User: The target is an HTH cro/C1-type domain-containing protein from Gammaproteobacteria.

Target sequence: MITSDKQYAAAKKQLDMLTASLSSPKKDDVPAIIAKANRTQLQELVGEIRSSMQEYDDLKNSEPSDIEIHSLDDLMMTPIRYRIAAHMSVDAFGRKVGVSARQIARYEQEGYQNTNTPTLQKILKTLNIHLDGKVAE

Starting nanobody, numbered sequentially along the chain: QVQLQESGGGLVEAGGSLRLSCLGSGLDFGIFNMGWFRQAPGKEREFVASIFLYNGRTNYADSVKGRFTISRDNAKNTVYLQMSSLKPEDTAVYYCAGIIGVWDAVWGQGTQVTVSS

A model of the two together, with the target as the first chain:
């Protein structure tokens, strides 16, 4: 996931490089069957990068209140999505939720998967995230 | 400067197993596709297996499907080729390749695999 303008710029640069490779002239040192496999895989990677850049753009053009949570995976990504939609630095977000900038950077790198439950609950409460659910049969 | 070093080749009886290793230096391992190729005496170099290092997708030549497995260890900058159920026809010099784009590759020096009947 792209979480900063710096990462977005790096993704754009990588996208340009891979797109140029897909259009590059044939070379004899790569067998045709390998070139076909490489093209397919590079096209899929290009698609993944474009999707990540689009998500970042969509968040930057949205409000935190537009964020929808439909799964645990969505919930765990919500602090990152909120920060981007609110146009906050890691440092500013850390001040908002009472967590150091270094810890926020670590949590984002780990997708909040290793954040202890009390800390996660504090962050979610500060962001006004309200969850309702039920056990389905 | 990109460099690739193969190891793990040798002599093995038919039906046996070997694991080849390819150590990469000077590569951005998160972007490159890595592959194994082989060349038997008097034959053209042929594709064996590849792995897309970003997402772990794999491809195999029909002649090795079900017998060979390509894998990676990003922490060690190493790609492996696990070869099982080896046949005399698998006898070749095995080359590691770093595939940078559709047509761009870097090659290692090769490691000999000999399968005796």
């Amino acid at each position: 996931m792209i979480t900063s303008d710096k990462q977005y710029a790096a993704a754009k640069k990588q996208l340009d490089m891979l797109t140029a490779s897909l259009s590059s002239p044939k070379k004899d040192d790569v067998p045709a069957i390998i070139a076909k496999a490489n093209r397919t895989q590079l096209q899929e990677l290009v698609g993944e990068i474009r999707s990540s850049m689009q998500e970042y753009d969509d968040l930057k053009n949205s409000e935190p209140s537009d964020i929808e949570i439909h799964s645990l995976d969505d919930l765990m990504m919500t602090p990152i999505r909120y920060r981007i939609a609110a146009h906050m630095s890691v440092d500013a977000f850390g001040r908002k939720v009472g967590v150091s900038a270094r810890q926020i950077a670590r949590y984002e790198q780990e997708g909040y998967q290793n954040t202890n439950t009390p800390t996660l609950q504090k962050i979610l409460k500060t962001l006004n995230i309200h969850l309702d659910g039920k056990v389905a049969e | 400067q990109v460099q690739l070093q193969e190891s793990g080749g040798g002599l093995v009886e038919a039906g046996g197993s070997l694991r080849l290793s390819c150590l990469g230096s000077g590569l951005d391992f998160g972007i490159f596709n890595m592959g194994w190729f082989r060349q038997a005496p008097g034959k053209e170099r042929e594709f064996v297996a590849s792995i897309f290092l970003y997402n772990g997708r794999t491809n195999y030549a029909d002649s090795v499907k079900g017998r060979f497995t390509i894998s990676r260890d990003n922490a060690k900058n190493t790609v492996y080729l696990q070869m099982s159920s080896l046949k005399p026809e698998d006898t070749a010099v095995y080359y590691c390749a770093g595939i940078i784009g559709v047509w761009d590759a870097v090659w290692g020096q090769g490691t000999q695999v000999t399968v005796s009947s």

Expert: All structures and effects on binding discussed here are computed estimates, and none has been tested experimentally.

User: The first trial makes V102K and D104Q in the binder's CDR3. Is the predicted effect on affinity enhancing, neutral or detrimental?

Expert: Detrimental, by prediction. The pair replaces a small hydrophobic side chain with a positive one and removes a negative charge. Neither version has a reliably modelled binding position, so contacts cannot explain the result. The starting sequence remains the working design.

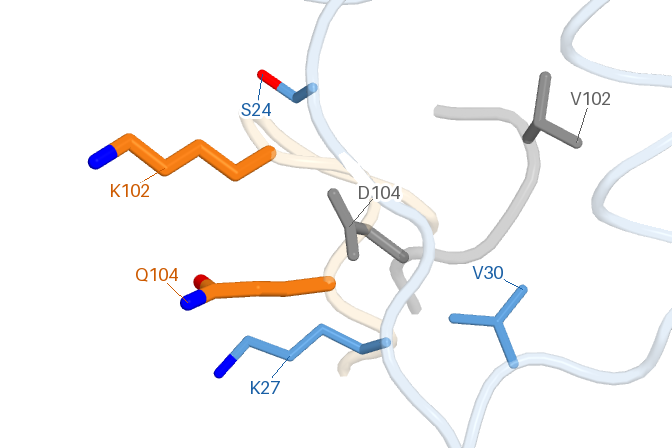
V102K and D104Q with the earlier binder overlaid on the new model, showing old side chains in gray, new ones in orange and target Ser24, Lys27 and Val30 in blue. Each close-up shows one of several predicted models, with close polar atoms joined by dashes; the description keeps to bonds found in a majority of the models.

User: Is complex formation favoured or disfavoured by I99L, also in CDR3?

Expert: Neither; predicted binding stays about the same. Leucine keeps the size and hydrophobicity of isoleucine, but the binder's placement is still too uncertain to read contacts from. Ile99 stays.

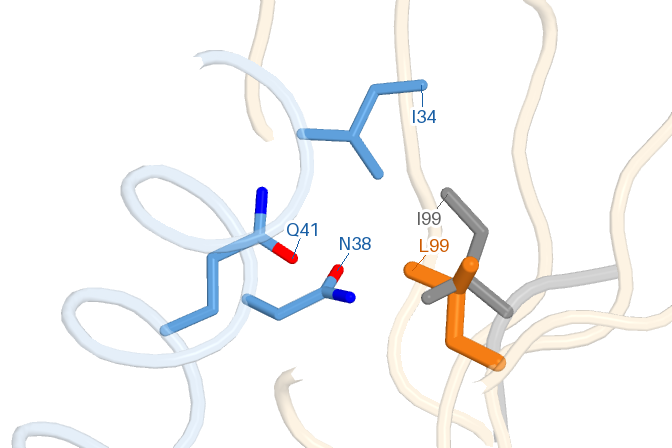
I99L with target Ile34, Asn38 and Gln41.

User: Should a variant with F52L in CDR2 and G101I in CDR3 bind worse than the working design?

Expert: Yes, it is predicted to bind worse. One edit removes an aromatic ring, and the other puts a branched side chain on a flexible glycine position. With no dependable model of either complex, the cause is unclear. Both are dropped.

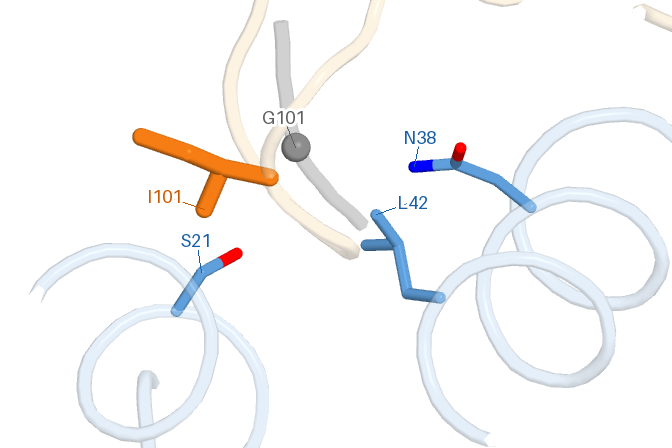
G101I with target Ser21, Asn38 and Leu42.

User: What would you expect N59H, in CDR2, to do to binding strength?

Expert: Probably strengthen it. The binder now has a credible modelled position on the target, with His59 just brushing target Glu44. Histidine can donate a hydrogen bond to an acidic neighbour, though so light a contact hardly explains the gain. N59H enters the working design.

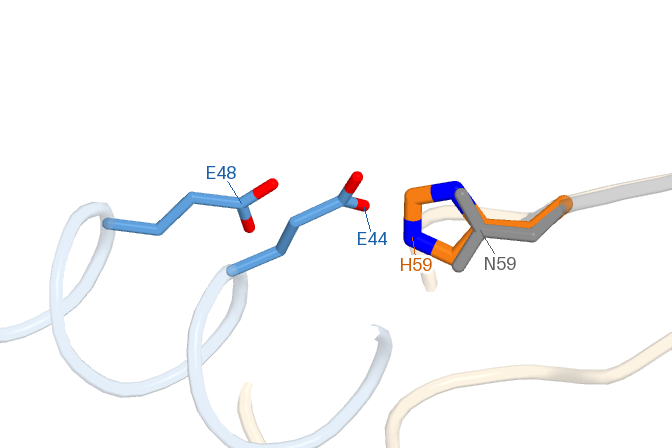
N59H with target Glu44 and Glu48, the earlier binder overlaid on the new model.

User: Would Y54D, in the same loop, bind better or worse than the working design?

Expert: Worse, according to the prediction. The binder's Tyr54 rests against target Leu45 and Ile49, and with aspartate there the complex is no longer modelled reliably. A short, charged side chain probably covers these hydrophobic helix residues poorly and is costly to bury. Tyr54 stays.

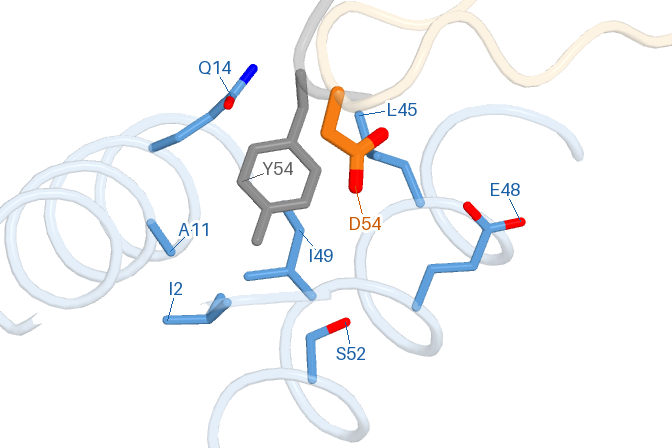
Y54D overlaid on the earlier design's model, with target residues including Ala11, Leu45, Ile49 and Ser52.

User: Would you expect N33I, in CDR1, to loosen the binder's hold?

Expert: No, it is predicted to tighten it greatly. The binder's Asn33 hydrogen-bonds to target Gln41, whereas Ile33 nestles against both Gln41 and Leu42. The binder's Tyr54 also gains a hydrogen bond to target Ser52. Covering the leucine with a nonpolar side chain seems to be worth more than the lost polar bond. N33I is carried forward.

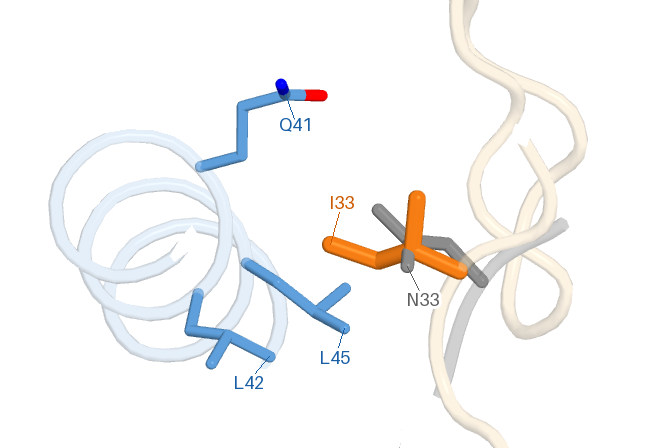
N33I with target Gln41, Leu42 and Leu45.

User: How would you classify the effect of Y54P on affinity?

Expert: Strongly detrimental in the prediction. Tyr54 lies against target Ala11, Leu45 and Ile49 and hydrogen-bonds to Ser52, while proline makes no lasting contact. The binder's Phe32 also loses touch with target Leu42. Like aspartate, proline probably lacks the reach to cover this patch, and it may distort the loop too. The edit is dropped.

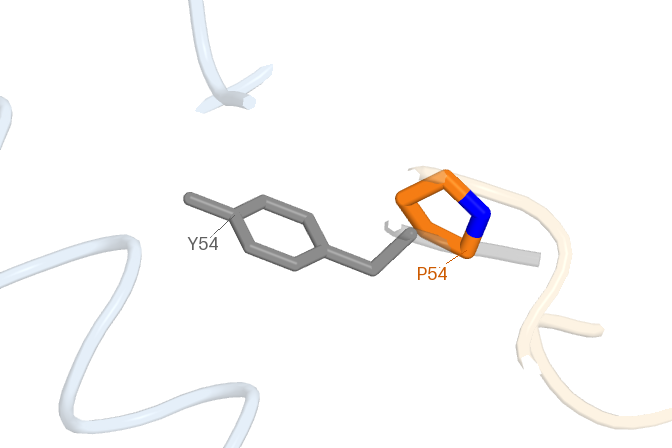
Y54P with the earlier binder overlaid on the new model and no target residue near enough to draw.

User: Do G101N and W103D, together in CDR3, favour or disfavour the complex?

Expert: They are predicted to disfavour it heavily. Gly101 only grazes target Ser21, Asn38 and Leu42, while Asn101 leans on Ser21 and forms a backbone hydrogen bond with Asn38. Trp103 spreads across target Pro25, Lys26, Lys27, Val30, Ala32 and Ala35. Asp103 keeps only Lys27 and Val30, adding a hydrogen bond to the Lys27 backbone. The binder's framework Arg45 also leaves target Ile34.

Losing the broad tryptophan surface plausibly outweighs the new hydrogen bonds, but the two edits are not separated. Neither is kept.

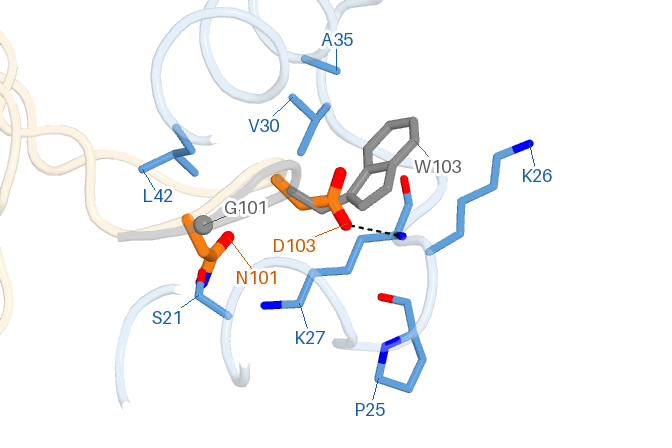
W103D and G101N with target residues including Ser21, Pro25, Lys27, Val30 and Ala35.

User: Should G30S in CDR1, combined with Y54F, bind worse than the working design?

Expert: No, the model expects better binding. Ser30 skims target Met17, just as glycine does. Phe54 keeps the tyrosine's contacts with target Ala11, Leu45 and Ile49, and rests against Ser52 instead of hydrogen-bonding to it. Elsewhere, the binder's Phe29 gains contact with target Met17, and His59 with target Gln41.

The ring thus appears to matter more than its hydroxyl, although neither edit can take the credit alone. Both join the working design.

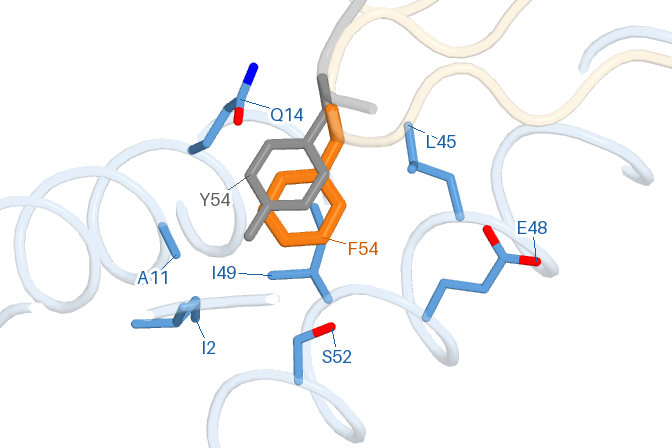
Y54F with target residues including Ala11, Leu45, Ile49 and Ser52.

User: What, if anything, should S50T in CDR2 do to binding strength?

Expert: Probably next to nothing. Threonine preserves the serine's hydrogen bond to target Gln41 and adds some packing there, but the binder's Phe47 loses its own contact with Gln41. The gain and loss may cancel. Ser50 stays.

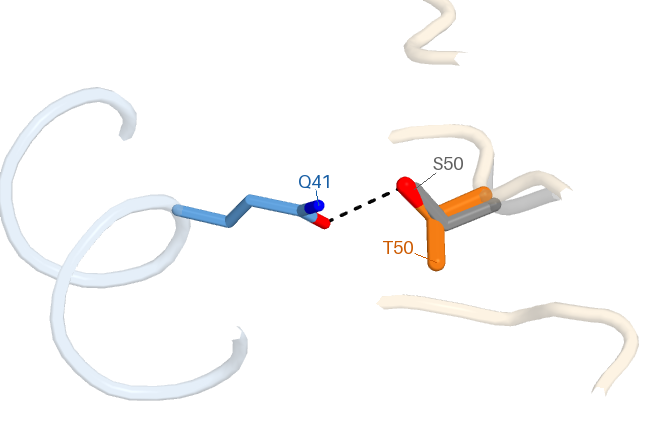
S50T with target Gln41.

User: Would I99N bind better or worse than the working design?

Expert: Far worse, in the prediction. The binder's Ile99 sits against target Asn38 and Leu42, whereas asparagine only brushes Leu42. The framework suffers too: Arg45 parts from target Ile34, and Phe47 from target Gln41, which His59 also leaves. Since leucine is tolerated in the earlier, less certain complex, this position probably needs a nonpolar side chain to help seat the binder. Ile99 stays.

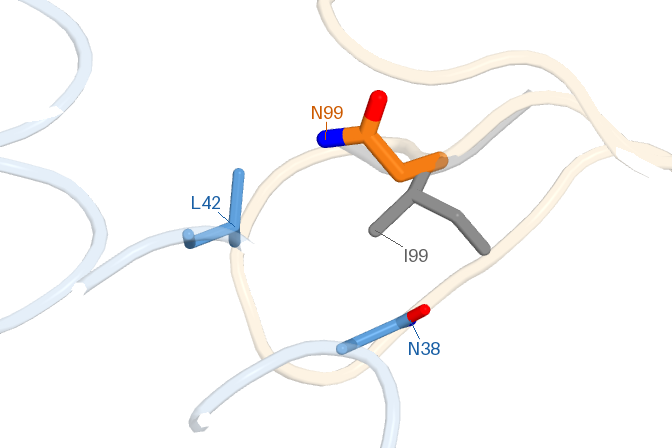
I99N with target Asn38 and Leu42.

User: Would R57Y in CDR2, together with W103V, loosen the hold?

Expert: Yes, the predicted hold is much looser. In the working design, Arg57 forms salt bridges with target Glu44 and Glu48, and Trp103 covers target Pro25, Lys26, Lys27, Ala32 and Ala35. The variant has no trustworthy placement, so its contacts are unknown. Tyrosine lacks the charge and valine lacks the breadth, and either loss could contribute. Both edits are discarded.

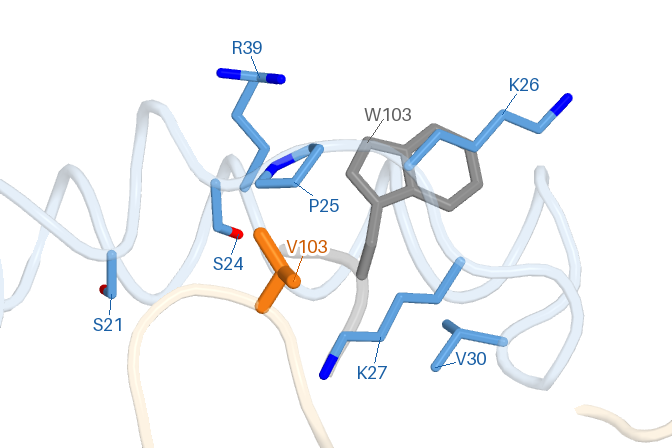
W103V overlaid on the earlier design's model, with target residues including Pro25, Lys26, Lys27 and Val30.

User: Are R57L and D104N together enhancing, neutral or detrimental for affinity?

Expert: About neutral, as modelled. Leu57 keeps the arginine's packing against target Glu48 but gives up the salt bridges to Glu44 and Glu48. Asp104 lies against target Lys27 and pairs with its charge, whereas Asn104 merely grazes Lys27 and Val30. The binder's Trp103 also slips off target Pro25.

These salt bridges may be worth little overall, as is common when charged groups must give up water to pair. That points toward the tryptophan as the larger loss in the previous trial, without proving it. The working design is unchanged.

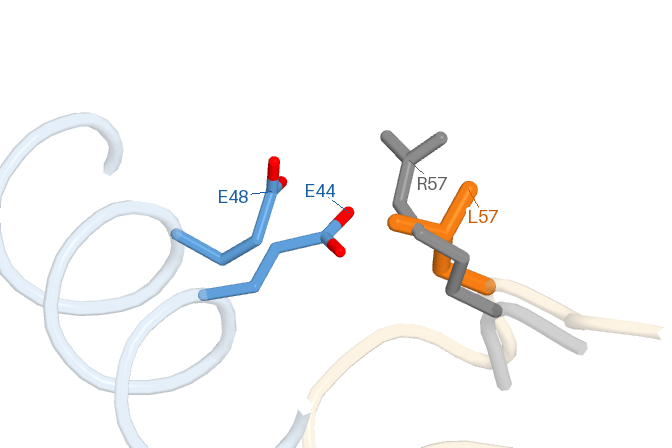
R57L with target Glu44 and Glu48.

User: Is complex formation favoured or disfavoured when D104N is paired with A105V?

Expert: Neither; the prediction barely moves. Asn104 again gives up the salt bridge to target Lys27, making only glancing contact with Lys27, Asp28 and Val30, and Trp103 again loses target Pro25. Ala105 skims target Asp29 and Val30, while Val105 skims Asp28, Val30 and Asn38. This stretch of CDR3 seems to sit at a forgiving edge of the interface. Neither edit is adopted.

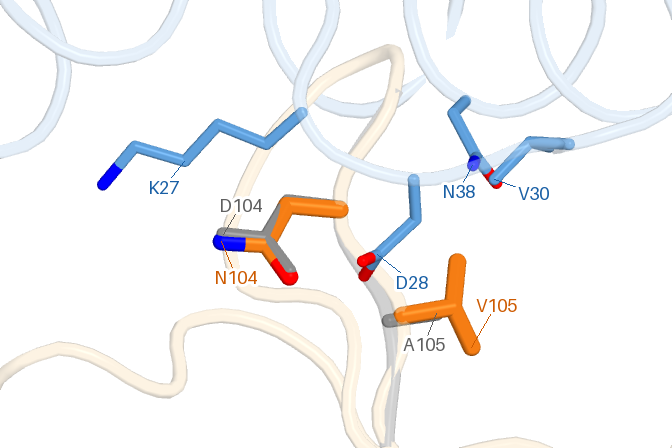
D104N and A105V with target Lys27, Asp28, Val30 and Asn38.

User: Should A105V alone bind worse than the working design?

Expert: No, it is expected to bind about as well. Valine trades the alanine's faint contacts with target Asp29 and Val30 for similarly faint ones with Val30 and Asn38, so the extra bulk apparently finds nothing to fill. Comparison with the previous trial suggests that D104N also has little effect. Ala105 stays.

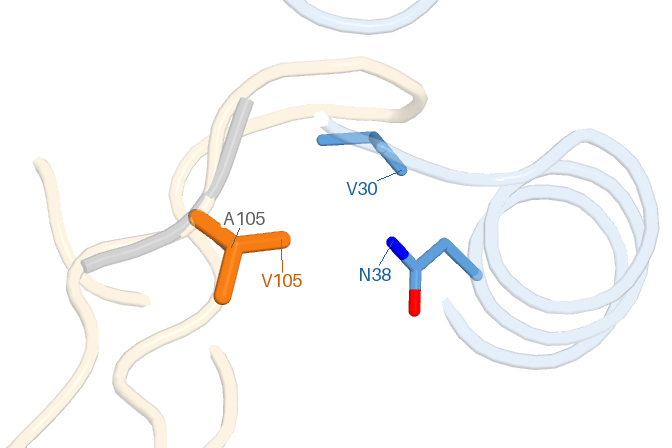
A105V with target Val30 and Asn38.

User: What would you expect N55H, in CDR2, to do to binding strength?

Expert: Probably weaken it. His55 retains the asparagine's hydrogen bond to target Glu48 and adds packing against it. However, the binder's Phe32 loses contact with target Leu45, and His59 with target Gln41. The larger ring may shift the binder enough to cost more than it gains locally. Asn55 stays.

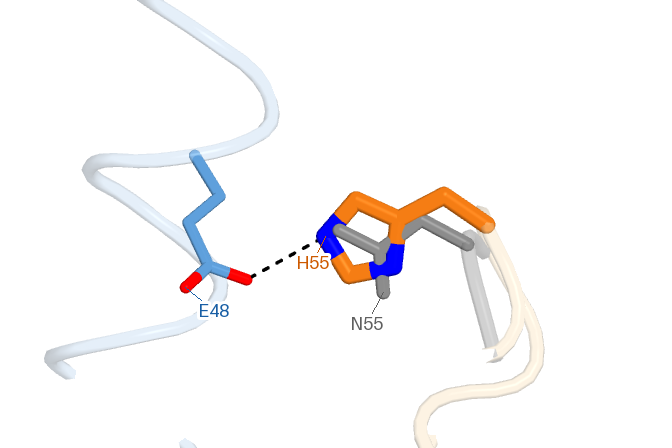
N55H with target Glu48.

User: Which design is best overall?

Expert: The one carrying G30S, N33I, Y54F and N59H. It is predicted to bind far better than the starting nanobody, and its interface is modelled with confidence.

Final sequence: QVQLQESGGGLVEAGGSLRLSCLGSGLDFSIFIMGWFRQAPGKEREFVASIFLFNGRTHYADSVKGRFTISRDNAKNTVYLQMSSLKPEDTAVYYCAGIIGVWDAVWGQGTQVTVSS

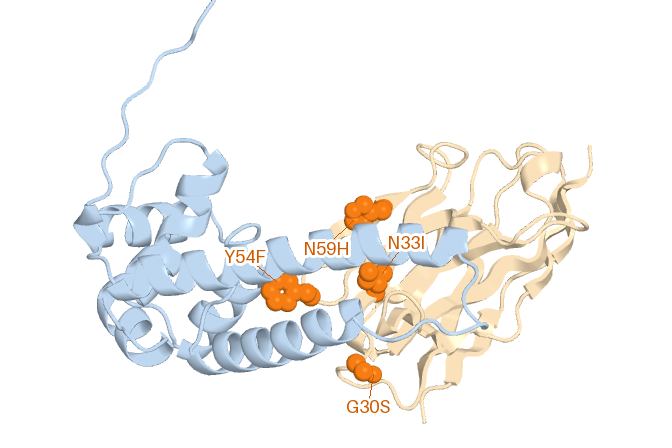
The whole final complex, with the target in pale blue, the binder in pale orange and side chains that differ from the start as orange spheres.

User: What does this target want from a binder?

Expert: The predictions favour nonpolar cover for its helices. The binder's Ile33 and Ile99 both meet target Leu42, and asparagine does much worse at either position. Position 54 suits an aromatic ring over target Ala11, Leu45 and Ile49. The binder's Phe29, Phe32 and Phe52 extend that cover across target Met17, Leu18 and Leu45. In CDR3, Val102 meets target Leu22, Ala35 and Arg39, and the broad Trp103 spans the loop from Pro25 to Lys27 and the adjoining helix. Framework Phe37, Arg45 and Trp107 gather around target Ile34.

Among the binder's polar residues, the predictions favour serine or threonine at 50 for target Gln41, a compact asparagine at 55 for Glu48, and histidine at 59, which in the final model lies against Gln41 and hydrogen-bonds to Glu44. The charges at 57 and 104 appear dispensable, and valine at 105 adds nothing.

The changes to avoid are aspartate or proline at 54, asparagine at 33 or 99, histidine at 55 and, on the evidence of paired edits only, a smaller side chain at 103. Here, a hydrogen bond or extra local contact is generally a poor trade when it costs hydrophobic packing.